The starting design is a nanobody set against a thioesterase domain-containing protein from the Pleosporales fungi, shown here as what may be a single domain.

Target: MSGSLHGGAVALLFDICTSTAINAVNREGFWDTGHVSRNLNCTYMRPAPEGAKVFVESWVVHLGKRMGLTAGVMKLDSLDGKVCYSCEHGKASVGSSSL

Starting nanobody: QVQLVESGGGLAKPGGSLRLSCVATGTIDDIARMGWYRQAPGKDRELVAEINSRGTTTYADSVKGRFTISRDDAKNAVYLQMSDLKSEDTAVYYCNIFISYRRGPRVRFALYWGQGTRVTVSS

The predicted pose of the binder on its target:
């Protein structure tokens, strides 16, 4: 995905960003051995032109023992820019030997 | 602030080779993904190849077996080796970089684009 935002590439970028947010708050024995997507819901707000610089912010909404929720927003041109997409990303923690 | 400089485009004959380079400069914390896209006249920009921080690559079907993406993290650079060039490879090629640049209560990333380098394949 370019800065031109086809839906699949938006989802990939959000998957990366929101998963990284979990790693920013995990610890030994808590969400530290991998996690998988349960659902990823992206909401279109406005178009992002081809080649546009975009900024993504992501954070953890809640992490339970096995289930978690993360969120993200994609903004045009700057961190104070117009929102073009948002997402909610449901995650599940996996064990150390998950297959 | 991050700037991308692409180079290596130009004229090639069918069957020929070119190597594109893209070097990122500025304050760069962590590069999550780098990639190449192309846009032929009158068409939408399309993915050509991308590579993540673990070295995992993805290619468009139209270039598999002919193009190879690589990255050099010491130089913050991404390369596209193009071989067996065809007329349909004619396009402006753009690199992009997806960079993590801040840690705090929210994780922050930026997607940057280069200005493009033209590749022309003709008899």
């Amino acid at each position: 995905m370019s800065g031109s935002l086809h839906g699949g590439a938006v989802a990939l970028l959000f998957d990366i960003c929101t998963s990284t947010a979990i790693n920013a708050v995990n610890r030994e024995g808590f969400w530290d051995t991998g996690h998988v997507s349960r659902n990823l819901n992206c909401t279109y707000m406005r178009p992002a032109p081809e080649g546009a610089k975009v900024f993504v912010e992501s954070w953890v909404v809640h992490l339970g023992k096995r289930m978690g929720l993360t969120a993200g927003v994609m903004k045009l041109d700057s961190l104070d820019g117009k929102v073009c997409y948002s997402c909610e990303h449901g995650k599940a923690s996996v064990g150390s030997s998950s297959l | 602030q991050v700037q991308l400089v692409e180079s290596g485009g130009g004229l090639a004959k069918p069957g020929g080779s070119l190597r594109l380079s893209c070097v990122a400069t500025g304050t760069i914390d962590d590069i999550a993904r780098m990639g190449w896209y192309r846009q032929a006249p009158g068409k939408d920009r399309e993915l050509v190849a991308e590579i993540n921080s673990r070295g995992t690559t993805t290619y468009a079907d139209s270039v598999k077996g002919r193009f190879t993406i690589s990255r050099d993290d010491a130089k913050n650079a991404v390369y596209l080796q193009m071989s067996d060039l065809k007329s349909e490879d004619t396009a402006v090629y753009y690199c992009n970089i997806f960079i993590s640049y801040r840690r705090g209560p929210r994780v922050r990333f930026a997607l940057y684009w280069g200005q493009g380098t033209r590749v022309t394949v003709s008899s």

Numbering runs sequentially along each chain rather than following an antibody scheme. Every structure and outcome here is a computed prediction, not a laboratory measurement.

The nanobody sits mainly on CDR3, which runs along a strand of the target. Binder V107, F109 and L111 make backbone hydrogen bonds with target S58, V56 and V54, respectively. On one side of this pairing, binder F98, V107 and F109 reach a target helix spanning L13 to A21, which R33 of CDR1 also touches. On the other, binder R106 and R108 form salt bridges with target E57, while Y101 and A110 lie against target F55. Binder Y112 and W113 meet the target loop at K53 and G51. This design is our first lead.

We begin with R108P, which replaces a CDR3 arginine that pairs with target E57 and rests against L79. My read is a probable loss in affinity. The variant has no reliably predicted pose. Proline removes the positive charge and restricts the backbone in the middle of the paired stretch, and either effect could be responsible.

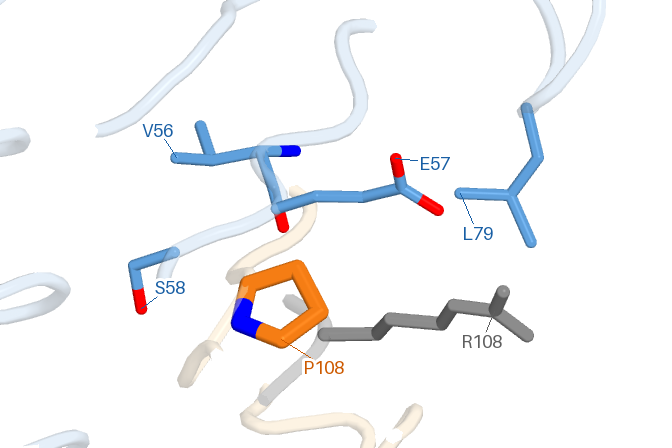
R108P laid onto the earlier pose near target V56, E57, S58 and L79, with the old side chain gray, the new one orange and target residues blue. The close-ups each come from a single predicted structure, whose polar contacts are dashed; the description keeps to bonds found in a majority of the models.

A110V enlarges the small CDR3 side chain that touches target F55. The variant should bind less tightly than the current lead. The prediction does not settle on a placement. Valine generally suits strands, so the difficulty may be the room its branch needs beside the aromatic ring.

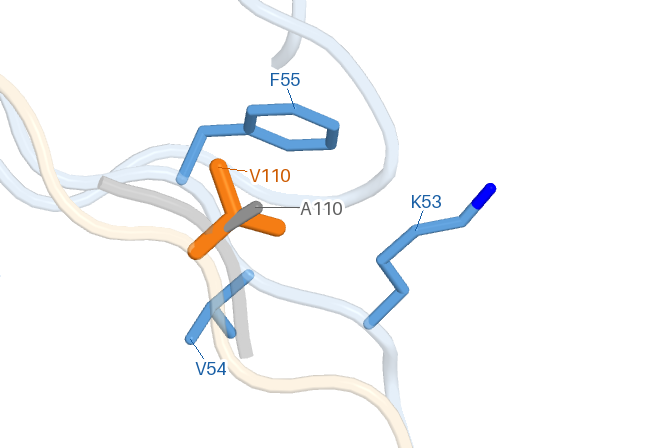
A110V laid onto the earlier pose, with target K53, V54 and F55.

A110W puts a large aromatic group at that same contact with target F55. It is likely a setback for binding. Again the pose is uncertain. Aromatic rings can stack, but only where there is space, and this site may have too little.

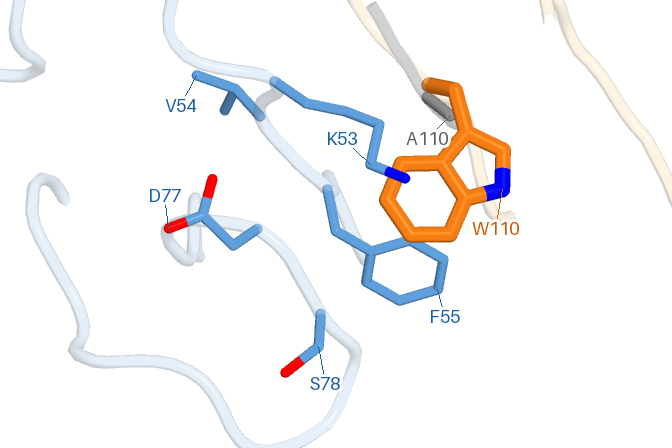
A110W with target K53, V54, F55, D77 and S78.

R108N exchanges the arginine beside target E57 and L79 for a short, neutral amide. Placed in the current lead, it is predicted to shift binding unfavorably, and no dependable pose emerges. Asparagine leaves the backbone freer than proline does, so the simplest explanation for both results is the loss of arginine's charge and reach.

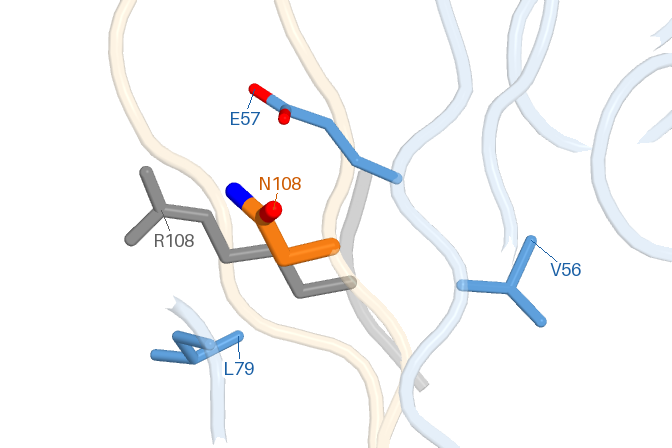
R108N with target V56, E57 and L79.

L111V shortens a CDR3 leucine that meets target V54 through both its side chain and a backbone hydrogen bond. Here I expect a drop in affinity. The variant cannot be placed with confidence. Valine is still hydrophobic, but it branches closer to the backbone and may not reach far enough to secure this end of the pairing.

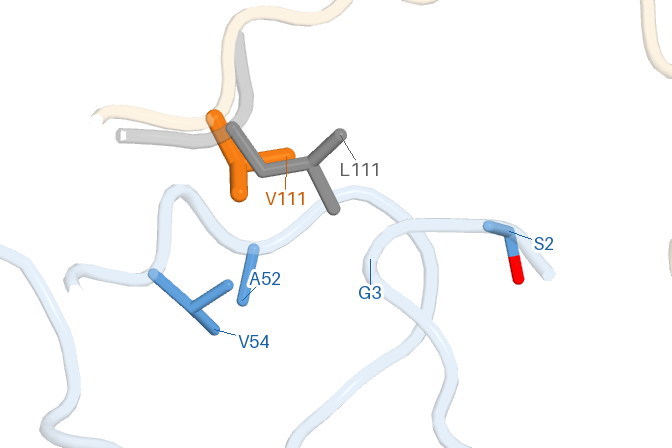
L111V laid onto the earlier pose, with target S2, G3, A52 and V54.

R106K keeps a positive charge where the binder's arginine forms a salt bridge with target E57 and lies against W59. This variant should bind more weakly than the current lead. Its position on the target is unresolved. Charge alone seems insufficient: arginine's flat guanidinium group can both hydrogen bond to a carboxylate and rest on an aromatic ring, a combination lysine's amine imitates poorly.

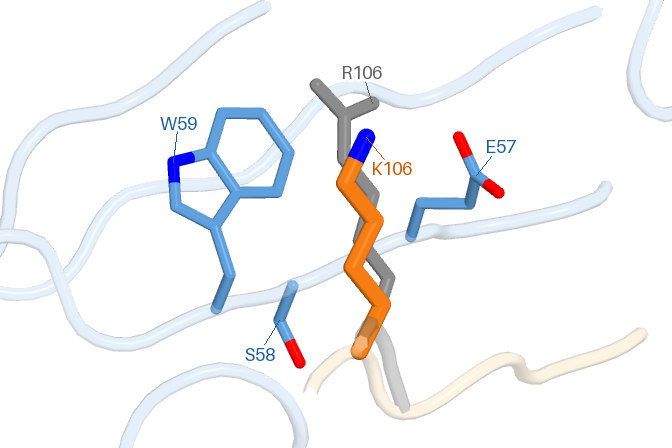
R106K with target E57, S58 and W59.

L111M gives the binder's contact with target V54 a longer, unbranched side chain. For binding, it is likely a wash. The pose is different, however. Methionine touches target L13, I16, C17 and V56, and its backbone bonds to V56 instead of V54. A flexible hydrophobic chain apparently supports another arrangement of similar quality, and the current lead stays.

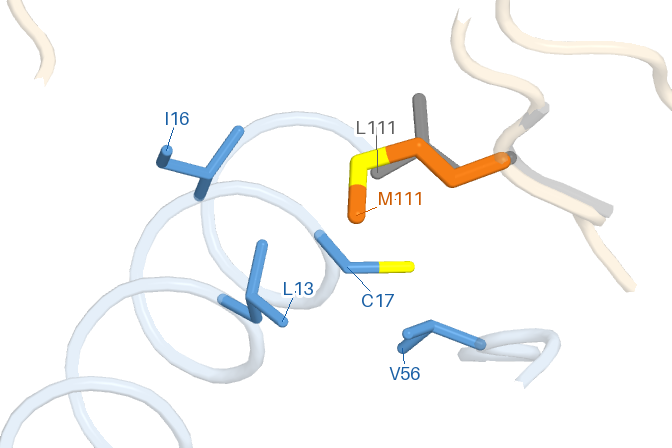
L111M with target L13, I16, C17 and V56, the old binder laid onto the new pose.

N96Q lengthens a residue at the base of CDR3 that has no consistent contact with the target. In the current lead, it shifts predicted binding favorably. Glutamine makes no lasting contact either, so the interface does not explain the gain; an effect on how the loop is supported is only a guess. N96Q is carried forward in the new lead.

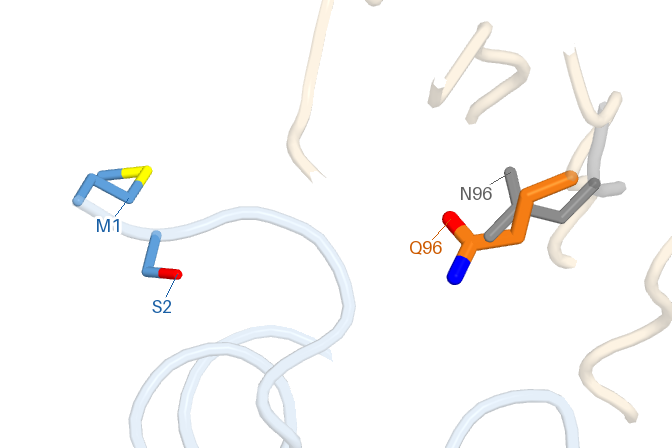
N96Q with target M1 and S2.

R106S reduces the arginine at target E57 and W59 to a small polar residue. My read is a probable large loss in affinity. No trustworthy pose remains. Serine can neither form the salt bridge nor cover much of the tryptophan, so it presumably gives up both jobs.

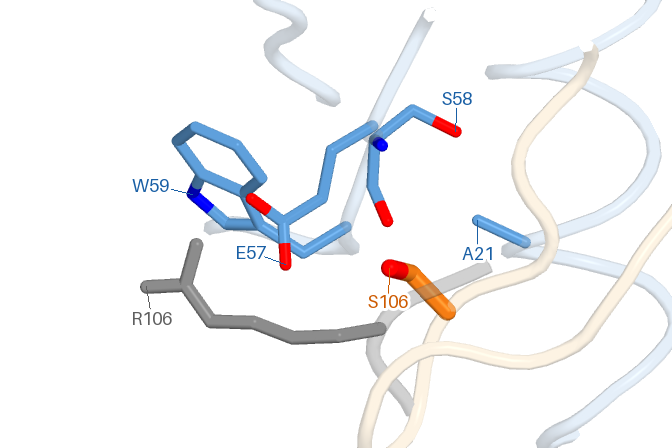
R106S laid onto the earlier pose, with target A21, E57, S58 and W59.

F109H changes a CDR3 ring that, in the current lead, touches target I16, C17 and T20 while its backbone bonds to V56. The variant should bind more tightly. Histidine keeps C17, T20 and the backbone bond, but no longer touches I16. A smaller, more polar ring may sit better beside cysteine and threonine, though no new bond accounts for the gain. The lead becomes N96Q+F109H.

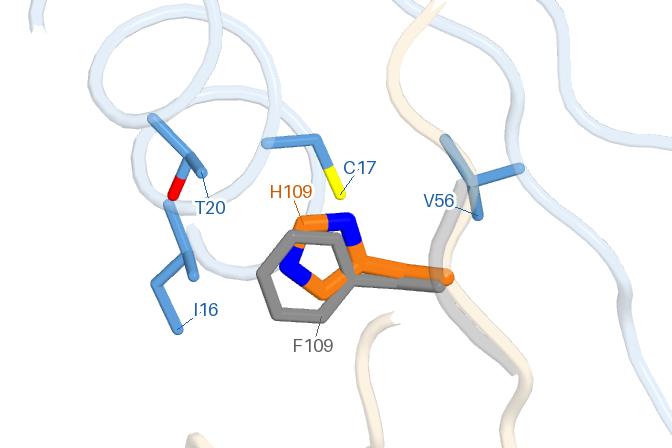
F109H with target I16, C17, T20 and V56.

R103L makes a CDR3 position hydrophobic where arginine has no regular partner on the target. It is likely a step back for binding. Leucine finds no steady partner either, leaving the result unexplained by contacts. It may disturb the loop's shape or remove a useful charge.

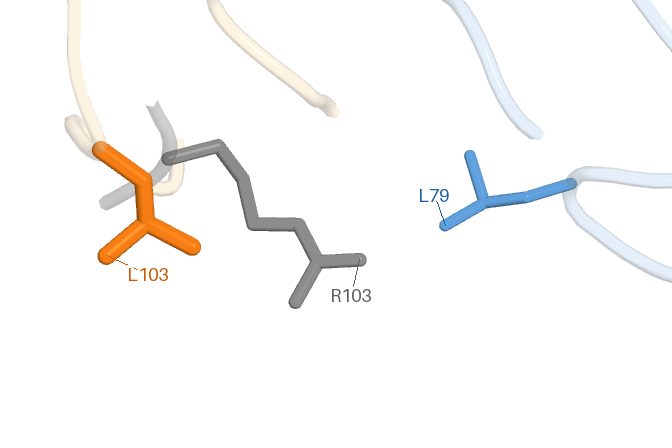
R103L with target L79.

A110V now returns in the N96Q+F109H background, where alanine still touches target F55. Placed in this lead, it is predicted to weaken binding. This time there is a pose to inspect: valine touches target K53 as well as F55, and binder Q1 gains a hydrogen bond to K53. More contacts need not mean a better fit, and the added bulk may strain the neighboring backbone pairing.

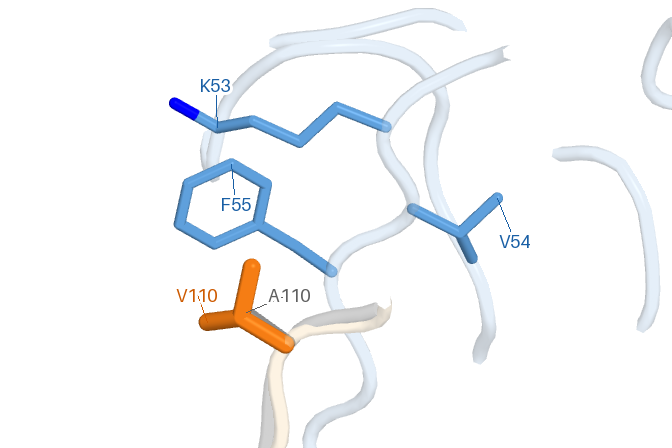
A110V with target K53, V54 and F55.

L111V is also tested in this background, replacing the leucine that lies against and bonds to target V54. I expect a steep fall in affinity. The pose shifts, and valine touches target L13 while losing both interactions with V54. Binder R33, R45 and F98 also lose their contacts with target L12, E50 and V56, respectively. Leucine's reach seems to help position the whole nanobody.

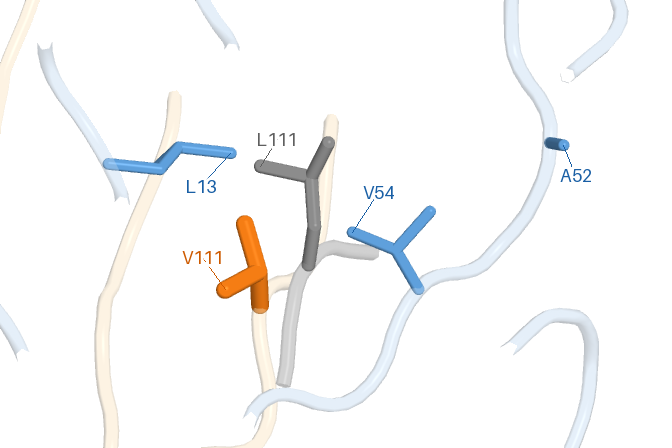
L111V with target L13, A52 and V54.

R106Y offers an aromatic ring in place of the arginine that meets target E57 and W59. The variant should bind far less tightly than the current lead, and the prediction finds no convincing placement. Tyrosine could in principle stack on tryptophan, but it cannot make a salt bridge. Taken with lysine and serine, this suggests that the site needs arginine's charge and shape together.

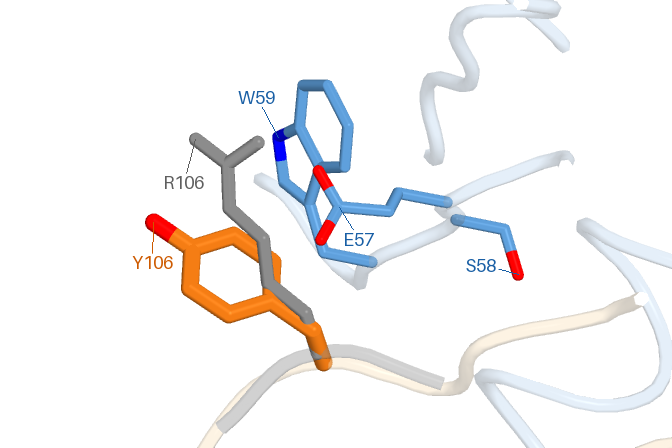
R106Y with target E57, S58 and W59.

H109N replaces the binder's ring at target C17 and T20, on the residue whose backbone bonds to V56. It is likely a major setback for binding. The pose becomes uncertain. Asparagine can mimic some of histidine's hydrogen bonding but offers less surface. Since phenylalanine and histidine both support a pose, a ring against the helix probably matters more than polarity alone.

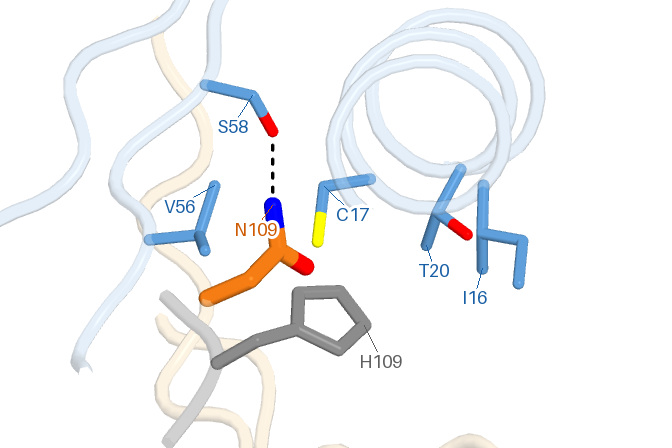
H109N with target I16, C17, T20, V56 and S58.

A110L extends the alanine at target F55 into a longer hydrophobic side chain. In the current lead, it shifts predicted binding sharply for the worse. Leucine reaches target L79 as well as F55, and the nanobody moves. Binder H109 gains contacts with target V56 and E57 and a hydrogen bond to the backbone of C17, but binder R33, R45 and F98 come away from target L12, E50 and L13. As with valine and tryptophan, there appears to be too little room for more than alanine.

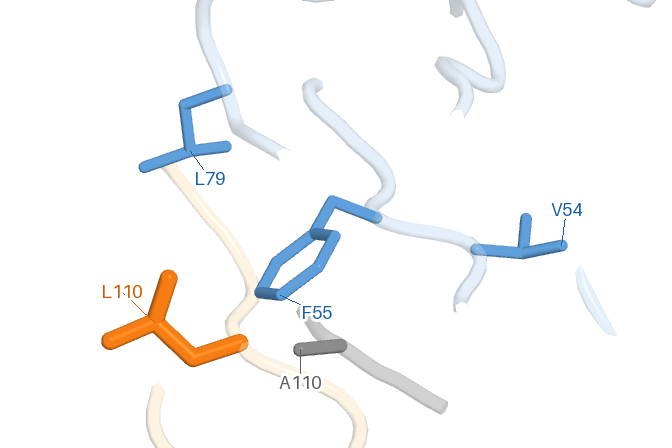
A110L with target V54, F55 and L79.

S100L puts a hydrophobic side chain on a CDR3 serine that has no persistent target contact. My read is a probable gain in affinity. Leucine reaches target T20, which binder V107 and H109 also touch. It plausibly extends the buried patch on the helix without crowding the paired strand. S100L joins the lead.

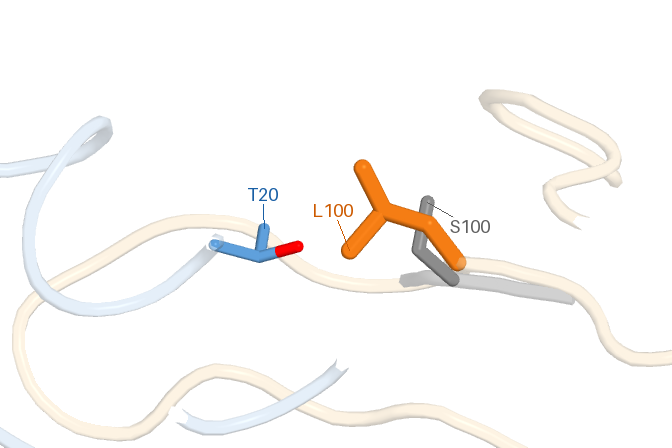
S100L with target T20.

The best design overall is N96Q+S100L+F109H, which has a confidently modelled interface and is predicted to bind far better than the start.

Its sequence: QVQLVESGGGLAKPGGSLRLSCVATGTIDDIARMGWYRQAPGKDRELVAEINSRGTTTYADSVKGRFTISRDDAKNAVYLQMSDLKSEDTAVYYCQIFILYRRGPRVRHALYWGQGTRVTVSS

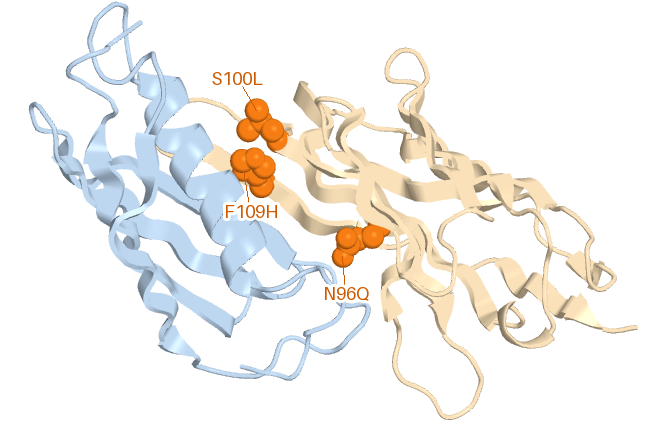
The whole final complex, with the target pale blue, the binder pale orange and the side chains changed from the start as orange spheres.

For this target, the predictions favor a CDR3 that pairs its backbone at 107, 109 and 111 with target S58, V56 and V54. Toward target E57, they favor arginine at both 106 and 108, resting against W59 and L79, respectively. Toward the target helix, they favor a compact ring at 109, with histidine the best tried, and leucine at 100 to cover T20. The retained binder residues F98 and V107 also cover this helix, although neither was varied. Position 110 does best as alanine against target F55, and leucine at 111 holds the pose at V54, with methionine comparable only in a different arrangement. Glutamine at 96 and arginine at 103 are preferred for reasons the contacts do not reveal.

The predictions argue against replacing either arginine at E57, even with lysine at 106, and against enlarging 110, shortening 111 or giving up the ring at 109. Added hydrophobic surface appears to help where it reaches the target and leaves the backbone pairing undisturbed.